The target is a HypC/HybG/HupF family hydrogenase formation chaperone from the TACK group.

Target sequence: MCLGIPARIVNVKGDRAVVDFGGVTREVDTSLIEVSPGDYVIVHAGIVISKVDREEAEETLKLLKEIVEAISGREGPDG

Starting antibody Fv, with the heavy and light chains each numbered sequentially: VH: QVQLVQSGAEVKKPGASVKVSCKAFGYTFNLHYIHWVRQAPGQGLEWVGWILPDLGITNYAQKFQGRVTMTRDTSISTAYMELSRLRSDDTAVYYCAREKFYWPALEIWGQGTMVTVSS VL: DIQMTQSPSSVSASVGDRVTIACRASESINNDLNWYQQRPGKAPQLLIYAASKLQSGVPSRFSGSGSGTDFTLTINSLQPEDFATYYCQQERYLVFTFGGGTKLEIK

The two are predicted to dock like this:
């Protein structure tokens, strides 16, 4: 069982893409699976390993946003 | 509360450039896409493009490629849209709007900025 | 580019009427469609996302349906505040396209 993190594809350049993990961006390897902007994917160890349904990813992505806001925001979400 | 406040109306001549600002309040600016949408008088909505503030990544509608630049200043939670080589048919209200977090739909809208291009 | 065709371009109706507005995509967009209301002189407001999901705060007399290429916005029992222009918008590939709009006027 692979532990992976859902993300949305922002853009694609060759075998690489920028993904958004709850609004935080990272570059990932897409050599295993063809992707398009707007796709929801699972990322494991910097690599896209599958596509997922937007609705199934929704709850996890909301949780990731809350975690990111807690880590980055000593001031809170109001800024 | 969550809101987007835009810069004031602009009057420009053909060939000039305009830069519209959109200041965000009440949420973590870096985490949400900002879109720009324009509306010519009496006409429908036209998508211009988006920016993701975290790294300043952009995507522009094909019609505006080469004339539009979207930027942001994360220190003041402000997005910008600059449109160059203005023509009279660029006369429109320009809106900024924030995406819903997990769905690409425009949930929060600025009040709009009228840009008038006339000689 | 994915083209969005809205119909009708305008409709006259009375308070209490039921109105339907159609939106057609030039290719399948699954349920990647959103609906907006724009009252005169105001910025647009999100009504429906994901073809059928009601945005928070939107009255239940609004409903959306459809998938693939054919989509419908239905307004039951029109209220005075519902006289506005309605836009559909597709978001496939993070490239947005709006329909031409449907103006809903008092008869």
């Amino acid at each position: 069982m692979c532990l992976g993190i859902p993300a949305r594809i922002v853009n694609v350049k060759g075998d690489r893409a920028v993904v958004d993990f709850g609004g935080v961006t990272r570059e990932v390897d897409t050599s295993l699976i063809e992707v398009s902007p707007g796709d929801y994917v699972i990322v494991h160890a910097g690599i896209v390993i599958s596509k997922v349904d937007r609705e199934e990813a929704e709850e996890t992505l909301k949780l990731l946003k809350e975690i990111v806001e807690a880590i980055s925001g000593r001031e809170g979400p109001d800024g | 509360q969550v809101q987007l406040v835009q810069s004031g109306a602009e009057v420009k001549k053909p060939g000039a450039s305009v830069k519209v600002s959109c200041k965000a309040f009440g949420y973590t600016f870096n985490l949400h896409y900002i879109h720009w949408v324009r509306q010519a008088p009496g006409q429908g909505l036209e998508w211009v493009g988006w920016i993701l503030p975290d790294l300043g990544i952009t995507n522009y509608a094909q019609k505006f490629q080469g004339r539009v630049t979207m930027t942001r200043d994360t220190s003041i939670s402000t997005a910008y849209m600059e449109l160059s080589r203005l023509r009279s048919d660029d006369t429109a209200v320009y809106y900024c709007a924030r995406e819903k977090f997990y769905w690409p739909a425009l949930e929060i809208w600025g009040q709009g900025t009228m840009v008038t291009v006339s000689s | 580019d994915i083209q969005m065709t809205q119909s009708p371009s305008s409709v006259s109706a009375s308070v209490g009427d039921r109105v339907t507005i159609a939106c057609r995509a030039s290719e399948s967009i699954n349920n990647d469609l959103n609906w907006y209301q724009q009252r005169p002189g105001k910025a647009p407001q999100l009504l429906i996302y994901a073809a059928s999901k009601l945005q928070s705060g939107v009255p239940s007399r609004f409903s959306g349906s459809g998938s693939g290429t054919d989509f419908t916005l239905t307004i039951n029992s029109l209220q005075p505040e519902d006289f506005a222009t309605y836009y559909c918008q597709q978001e496939r590939y993070l490239v947005f396209t709006f329909g031409g709009g449907t103006k809903l006027e008092i008869k």

All structures and binding effects here are computed predictions, and none has been tested by experiment.

Q: What happens when we change heavy tyrosine 102 to phenylalanine, in CDR-H3?

A: Predicted affinity increases greatly, and this variant becomes the baseline. The tyrosine lies against target Lys62 and makes a backbone hydrogen bond to target Tyr40. Phenylalanine keeps that bond and settles among target Pro6, Ala7, Arg8, Gly22, Tyr40, Ala57, Glu58 and Leu61. Without a hydroxyl to bury, the ring may enter this pocket more easily.

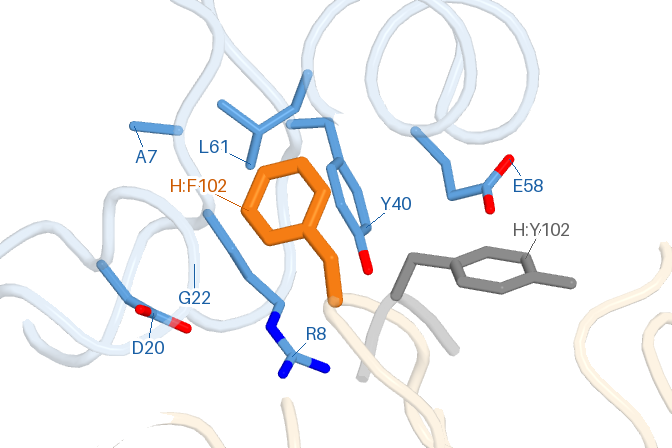
Heavy tyrosine 102 to phenylalanine, with the old side chain gray, the new one orange, and target residues including Arg8, Tyr40 and Leu61 blue. In every panel, a dashed line is a polar contact in that particular model; the text goes by what most predictions agree on, which may be fewer bonds.

Q: How about heavy phenylalanine 102 to leucine?

A: Predicted binding is much weaker. The backbone bond survives, but packing shrinks to target Glu58 and Leu61. Leucine is also hydrophobic, so that property alone does not seem to ensure a fit.

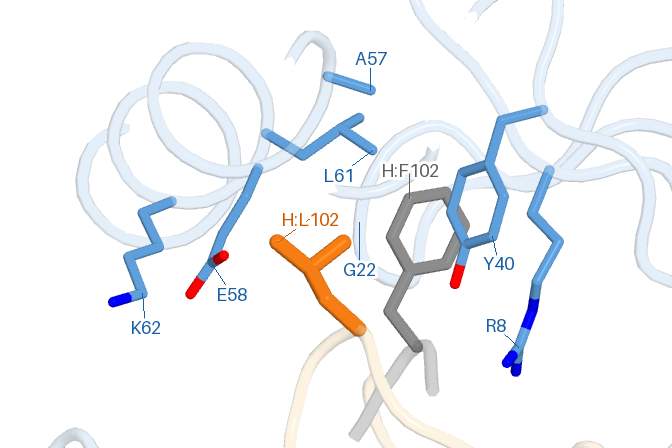
Heavy phenylalanine 102 to leucine, near target Tyr40, Glu58 and Leu61.

Q: In CDR-H2, what comes of changing heavy isoleucine 57 to methionine?

A: The variant ranks about level with the baseline, so isoleucine stays. Isoleucine touches target Val10, while methionine also reaches Asn11 and Val18. The cost of ordering a more flexible side chain may offset the added contact.

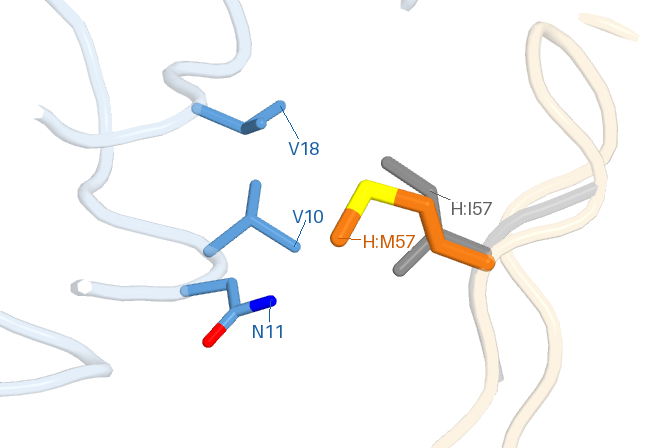
Heavy isoleucine 57 to methionine, beside target Val10, Asn11 and Val18.

Q: Back in CDR-H3, how does heavy phenylalanine 102 to isoleucine fare?

A: It ranks lower. Isoleucine keeps the backbone bond and meets target Tyr40, Arg54, Glu58 and Leu61, but leaves Pro6, Ala7, Arg8, Gly22 and Ala57. Heavy Leu31 gains some packing elsewhere, apparently too little to compensate.

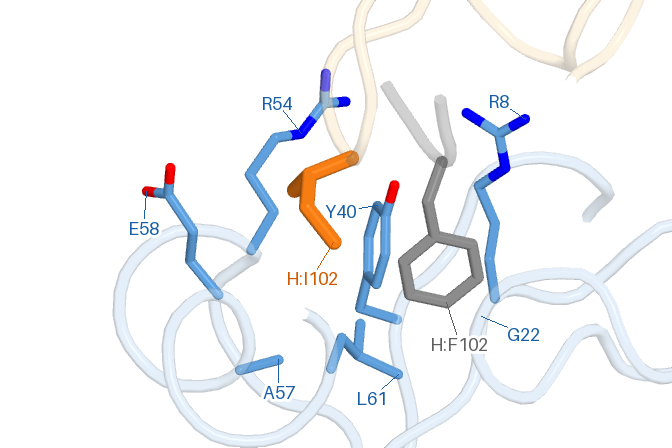
Heavy phenylalanine 102 to isoleucine, with target Tyr40, Arg54, Glu58 and Leu61.

Q: And heavy phenylalanine 102 to asparagine?

A: This substitution is predicted to destabilize the complex severely. A polar amide may be a poor match for the pocket, but the modelled pose is too uncertain to say which contacts change.

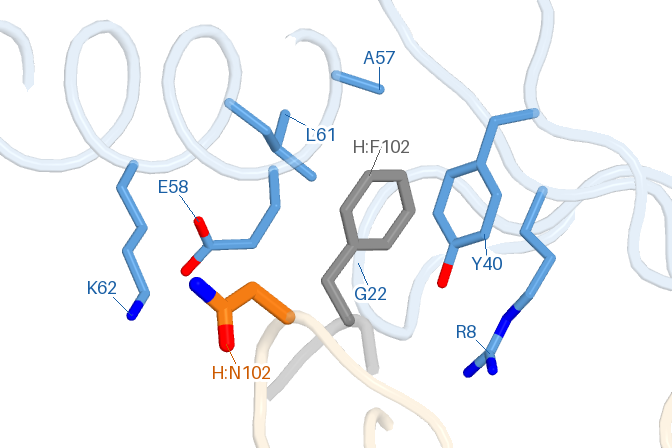
Heavy phenylalanine 102 to asparagine, overlaid on the baseline pose near target Tyr40 and Leu61.

Q: Suppose we make two CDR-H2 substitutions, heavy leucine 52 to asparagine and heavy leucine 55 to alanine. What follows?

A: Predicted binding is stronger, and both join the baseline. Heavy Leu52 rests on target Val10, Asp20 and Thr25, whereas asparagine hydrogen-bonds to the backbone of target Gly23. Heavy Ala55 still touches target Thr25, as the leucine does. Nearby, heavy Tyr33 gains packing and a hydrogen bond with target Asp20, and heavy Asp54 meets target Val24. Less hydrophobic bulk may suit this partly polar surface, though neither substitution can be credited alone.

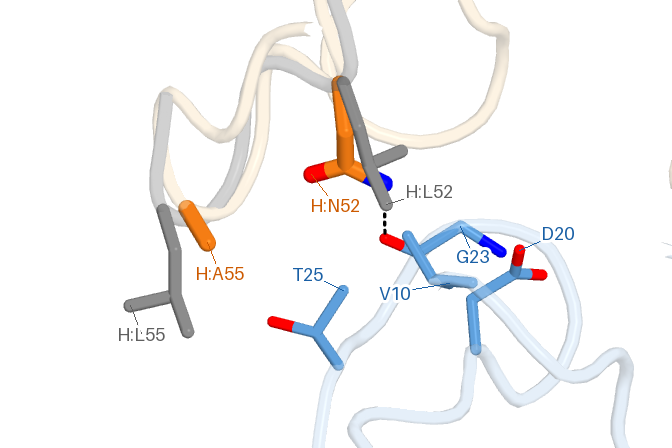
Heavy leucine 52 to asparagine and leucine 55 to alanine, with target Val10, Asp20, Gly23 and Thr25.

Q: What if heavy leucine 31 to phenylalanine, in CDR-H1, is paired with light leucine 94 to lysine, in CDR-L3?

A: The predicted effect is strongly negative. Heavy Leu31 only grazes the target, and phenylalanine adds packing against target Lys65 and Glu69. Light Leu94 lies against target Arg8 and Gly38; lysine keeps the glycine contact but brings a positive charge near the arginine. Heavy Phe102 also loses target Pro6. Repulsion is a plausible cause, but the two substitutions cannot be separated here.

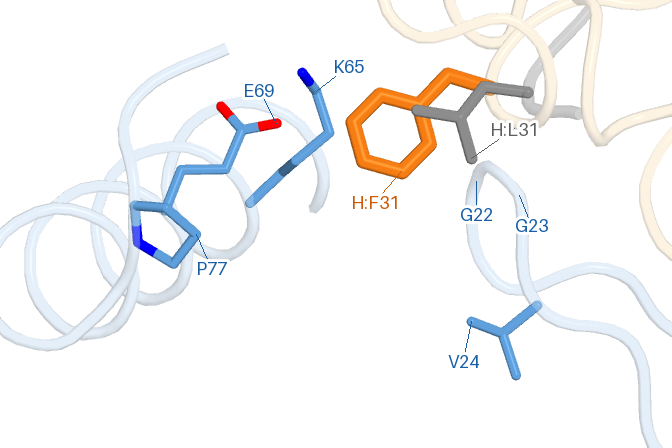
Heavy leucine 31 to phenylalanine, near target Gly23, Lys65 and Glu69.

Q: What does heavy tyrosine 33 to arginine do in CDR-H1?

A: Predicted affinity decreases sharply. Tyrosine touches target Asp20 and hydrogen-bonds to it. Arginine could in principle pair with that aspartate, but target Arg8 is also close and might repel it. The variant cannot be placed reliably, so this remains a guess.

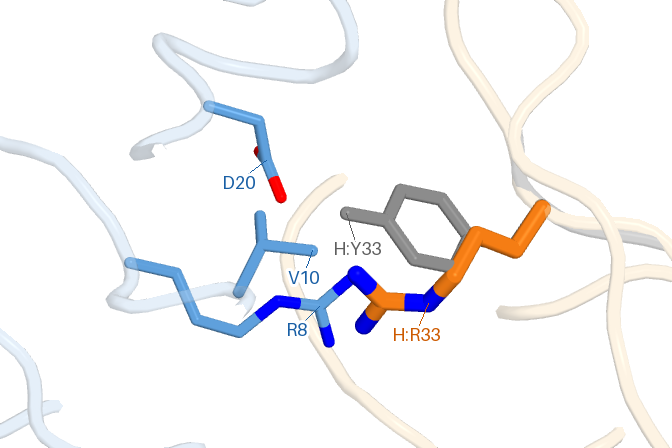
Heavy tyrosine 33 to arginine, superimposed on the baseline pose beside target Arg8, Val10 and Asp20.

Q: And the opposite charge, heavy tyrosine 33 to glutamate?

A: This too ranks far lower. Glutamate forms a salt bridge with target Arg8, but replaces the hydrogen bond to target Asp20 with a meeting of negative charges. Heavy Asn52 also loses its bond to target Gly23. With both charges close together on the target, a neutral side chain seems the better partner.

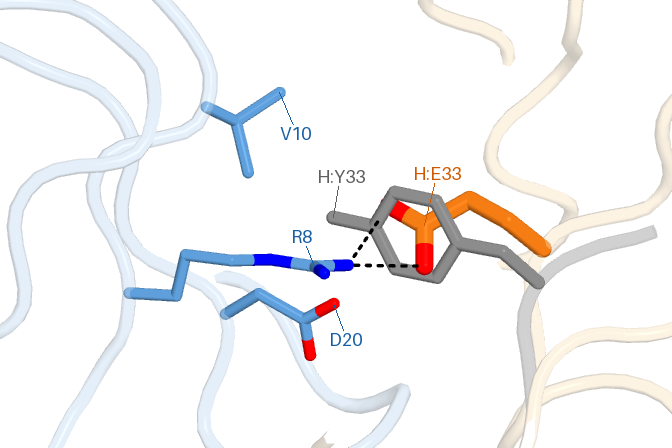
Heavy tyrosine 33 to glutamate, with target Arg8, Val10 and Asp20.

Q: In the same loop, what is the effect of heavy asparagine 30 to serine?

A: Predicted binding is essentially unchanged, and asparagine is kept. Either residue merely brushes target Gly23, which suggests that this position contributes little.

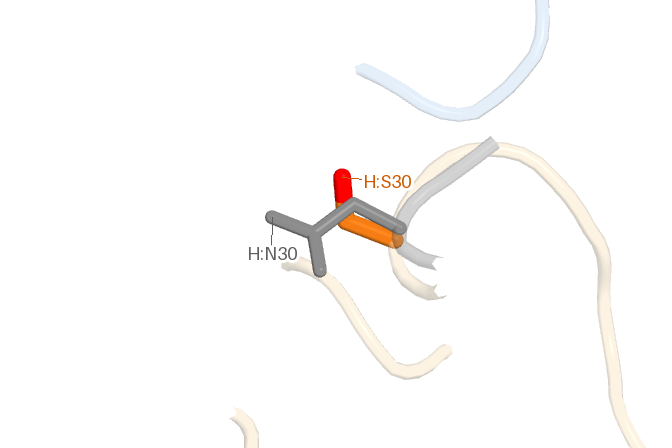
Heavy asparagine 30 to serine, with no target residue close enough to draw.

Q: Next door, what should we expect from heavy leucine 31 to lysine?

A: The predicted effect is roughly neutral, and the baseline stands. In place of leucine's glancing contacts, lysine puts a like charge near target Lys65, and the hydrogen bonds from heavy Tyr33 and Asn52 disappear. These changes look unfavorable, so the contacts do not explain the result.

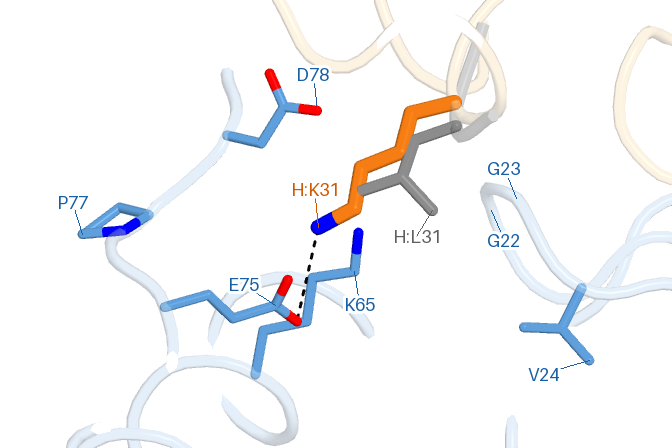
Heavy leucine 31 to lysine, near target Gly23, Lys65 and Pro77.

Q: How does light glutamate 91 to tryptophan, in CDR-L3, compare?

A: It is predicted to destabilize the complex greatly. Glutamate makes a salt bridge with target Arg54, while tryptophan only leans against it. Several heavy-chain contacts around target Asp20, Gly23 and Val24 go as well. The arginine appears to favor a compact acidic partner over a bulky ring.

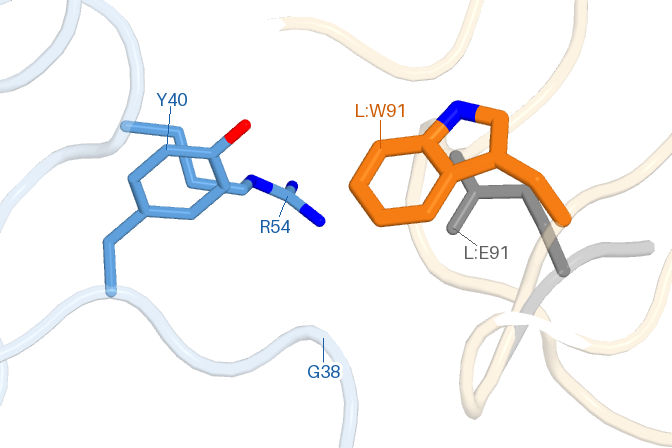
Light glutamate 91 to tryptophan, beside target Gly38, Tyr40 and Arg54.

Q: What about heavy asparagine 52 to aspartate together with light lysine 53 to arginine, in CDR-L2?

A: Predicted binding is far weaker. Light Arg53 preserves the lysine's packing and salt bridge with target Glu55. Heavy Asp52 trades the bond to target Gly23 for one to Thr25, and heavy Tyr33 loses its hold on target Asp20. A new negative charge near that aspartate may be costly, although the pair does not isolate it.

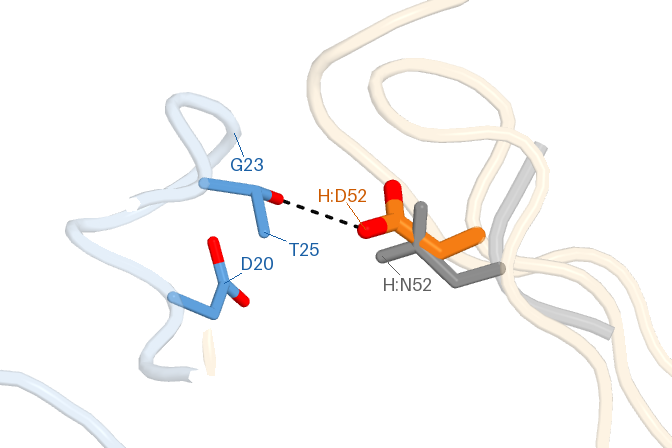
Heavy asparagine 52 to aspartate, with target Asp20, Gly23 and Thr25.

Q: In CDR-H3, what results from heavy phenylalanine 102 to tyrosine plus heavy tryptophan 103 to phenylalanine?

A: The variant ranks much lower. This time tyrosine occupies the pocket and hydrogen-bonds to the backbone of target Ala7, Arg8 and Asp20, but lacks phenylalanine's contacts with Pro6, Ala57 and Glu58. Heavy Trp103 covers target Arg54, Glu55 and Glu58, and its smaller replacement reaches only Arg54. Burying the hydroxyl and uncovering the helix could both contribute.

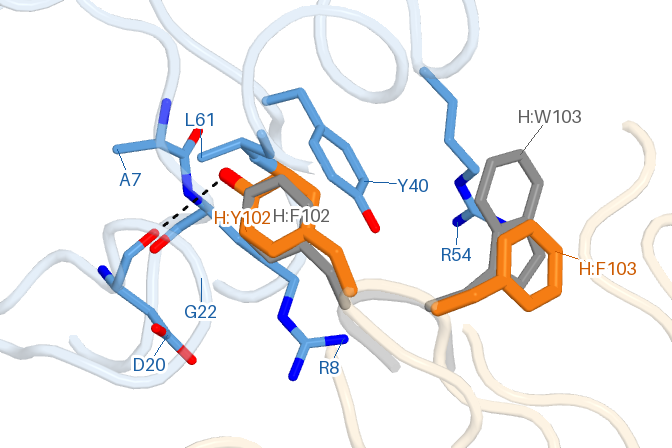
Heavy phenylalanine 102 to tyrosine and tryptophan 103 to phenylalanine, with target Ala7, Arg8, Asp20 and Arg54.

Q: Returning to CDR-H1, how does heavy leucine 31 to glutamate fare?

A: It is predicted to stabilize the complex and is carried into the baseline. Leucine's faint contacts give way to a salt bridge with target Lys65, on a helix. Heavy Asp54, heavy Ile57 and light Leu94 gain packing, while heavy Tyr33 and Asn52 lose their hydrogen bonds. The charge pair plausibly helps outweigh those losses.

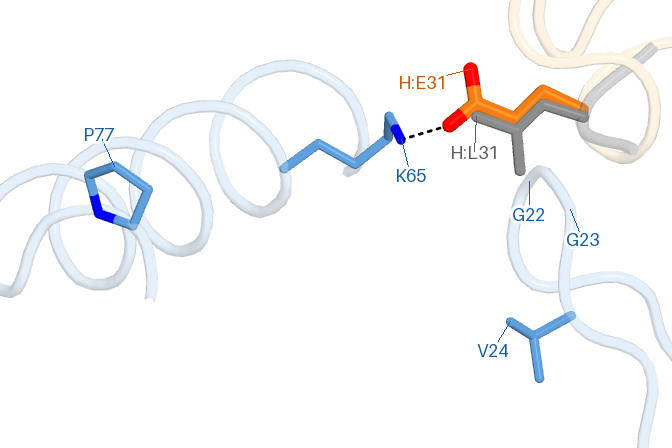
Heavy leucine 31 to glutamate, near target Gly22, Gly23 and Lys65.

Q: What happens with heavy isoleucine 57 to tyrosine and, in CDR-H3, heavy phenylalanine 101 to threonine?

A: Predicted affinity decreases steeply. Tyrosine keeps isoleucine's contact with target Val18 but loses Val10. Heavy Phe101 spans target Gly22, Leu61, Lys62 and Lys65, whereas threonine finds no lasting contact. The heavy Glu31 salt bridge also breaks. Removing the ring probably matters, but its share is unknown.

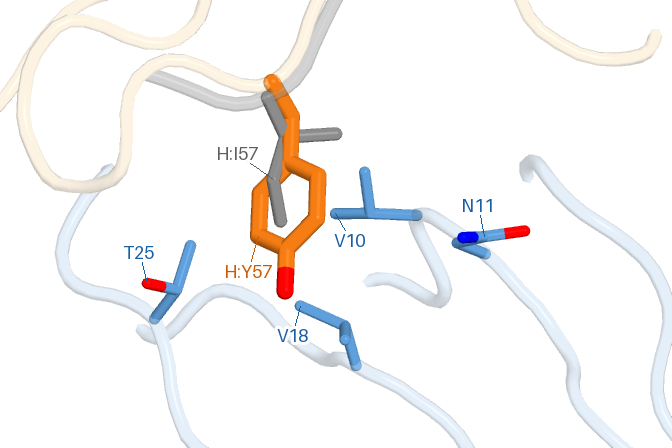
Heavy isoleucine 57 to tyrosine, beside target Val10, Asn11, Val18 and Thr25.

Q: Where does heavy phenylalanine 102 to valine land?

A: It ranks about the same as the baseline, which keeps phenylalanine. Valine retains the backbone bond to target Tyr40 but packs only against Leu61, while heavy Glu31 adds packing with target Lys65. Given how leucine and isoleucine fare, albeit on an earlier baseline, the contacts do not account for this tolerance.

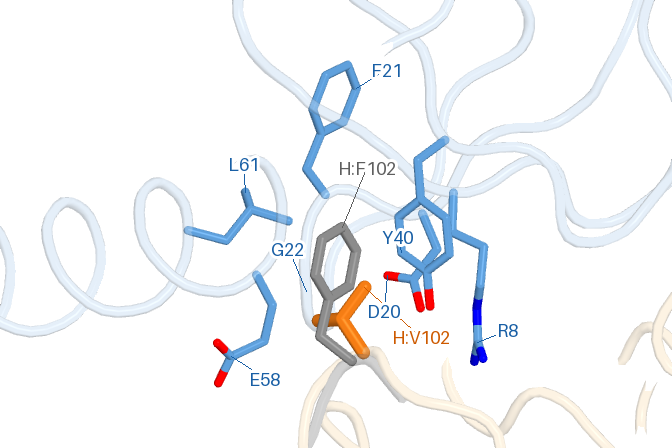
Heavy phenylalanine 102 to valine, with target Arg8, Tyr40 and Leu61.

Q: What do heavy glutamate 31 to aspartate and heavy asparagine 52 to arginine do together?

A: The predicted effect is negative. The shorter aspartate loses the salt bridge to target Lys65. Arginine, replacing an asparagine that now only skims the target, forms a salt bridge with target Asp20 and touches Thr25, which heavy Ala55 no longer does. Lost reach or added crowding could be responsible.

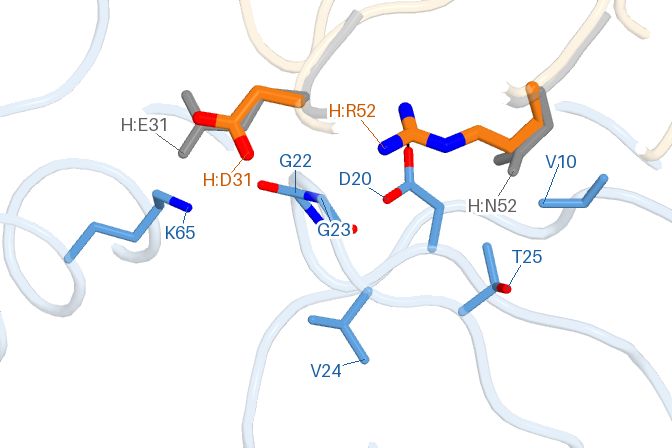
Heavy glutamate 31 to aspartate and asparagine 52 to arginine, with target Asp20, Thr25 and Lys65.

The best design overall ranks far higher than the start and has a confidently modelled interface. Its substitutions are all in the heavy chain: leucine 31 to glutamate, leucine 52 to asparagine, leucine 55 to alanine and tyrosine 102 to phenylalanine.

Final sequence: VH: QVQLVQSGAEVKKPGASVKVSCKAFGYTFNEHYIHWVRQAPGQGLEWVGWINPDAGITNYAQKFQGRVTMTRDTSISTAYMELSRLRSDDTAVYYCAREKFFWPALEIWGQGTMVTVSS VL: DIQMTQSPSSVSASVGDRVTIACRASESINNDLNWYQQRPGKAPQLLIYAASKLQSGVPSRFSGSGSGTDFTLTINSLQPEDFATYYCQQERYLVFTFGGGTKLEIK

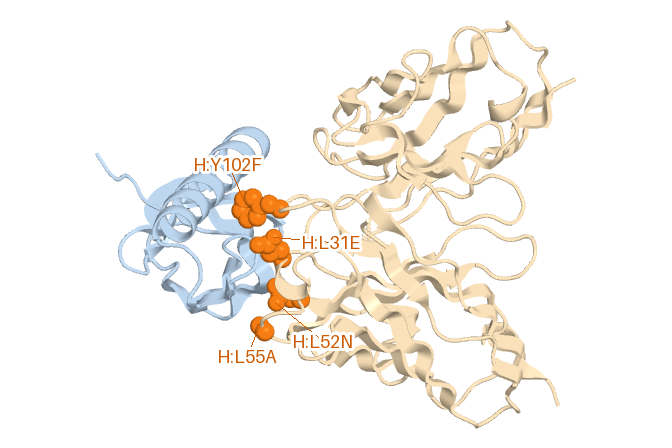
The whole final complex, with the target pale blue, the binder pale orange and side chains that differ from the start as orange spheres.

The predictions favor an aromatic CDR-H3, with heavy Phe101 and Trp103 along the target's helical surface and heavy Phe102 in the pocket beside target Tyr40. At heavy position 102, tyrosine, asparagine, leucine and isoleucine all rank lower, although valine shows that a ring is not always required.

Around this core, they favor complementary charges: heavy Glu31 for target Lys65, light Glu91 and Asp32 for target Arg54, light Lys53 for target Glu55, and heavy Glu99 for target Arg8. Of these, only heavy Glu31 and light Glu91 are supported by single substitutions. In CDR-H2, compact heavy Asn52 and Ala55 are preferred as a pair, with hydrophobic heavy Trp50 and Ile57 over target Val10.

The predictions argue against new charges near target Arg8 and Asp20, most clearly at heavy position 33, where neutral tyrosine does best. They also disfavor a bulky ring in place of light Glu91 and, on the evidence of paired substitutions, shrinking heavy Phe101 or Trp103.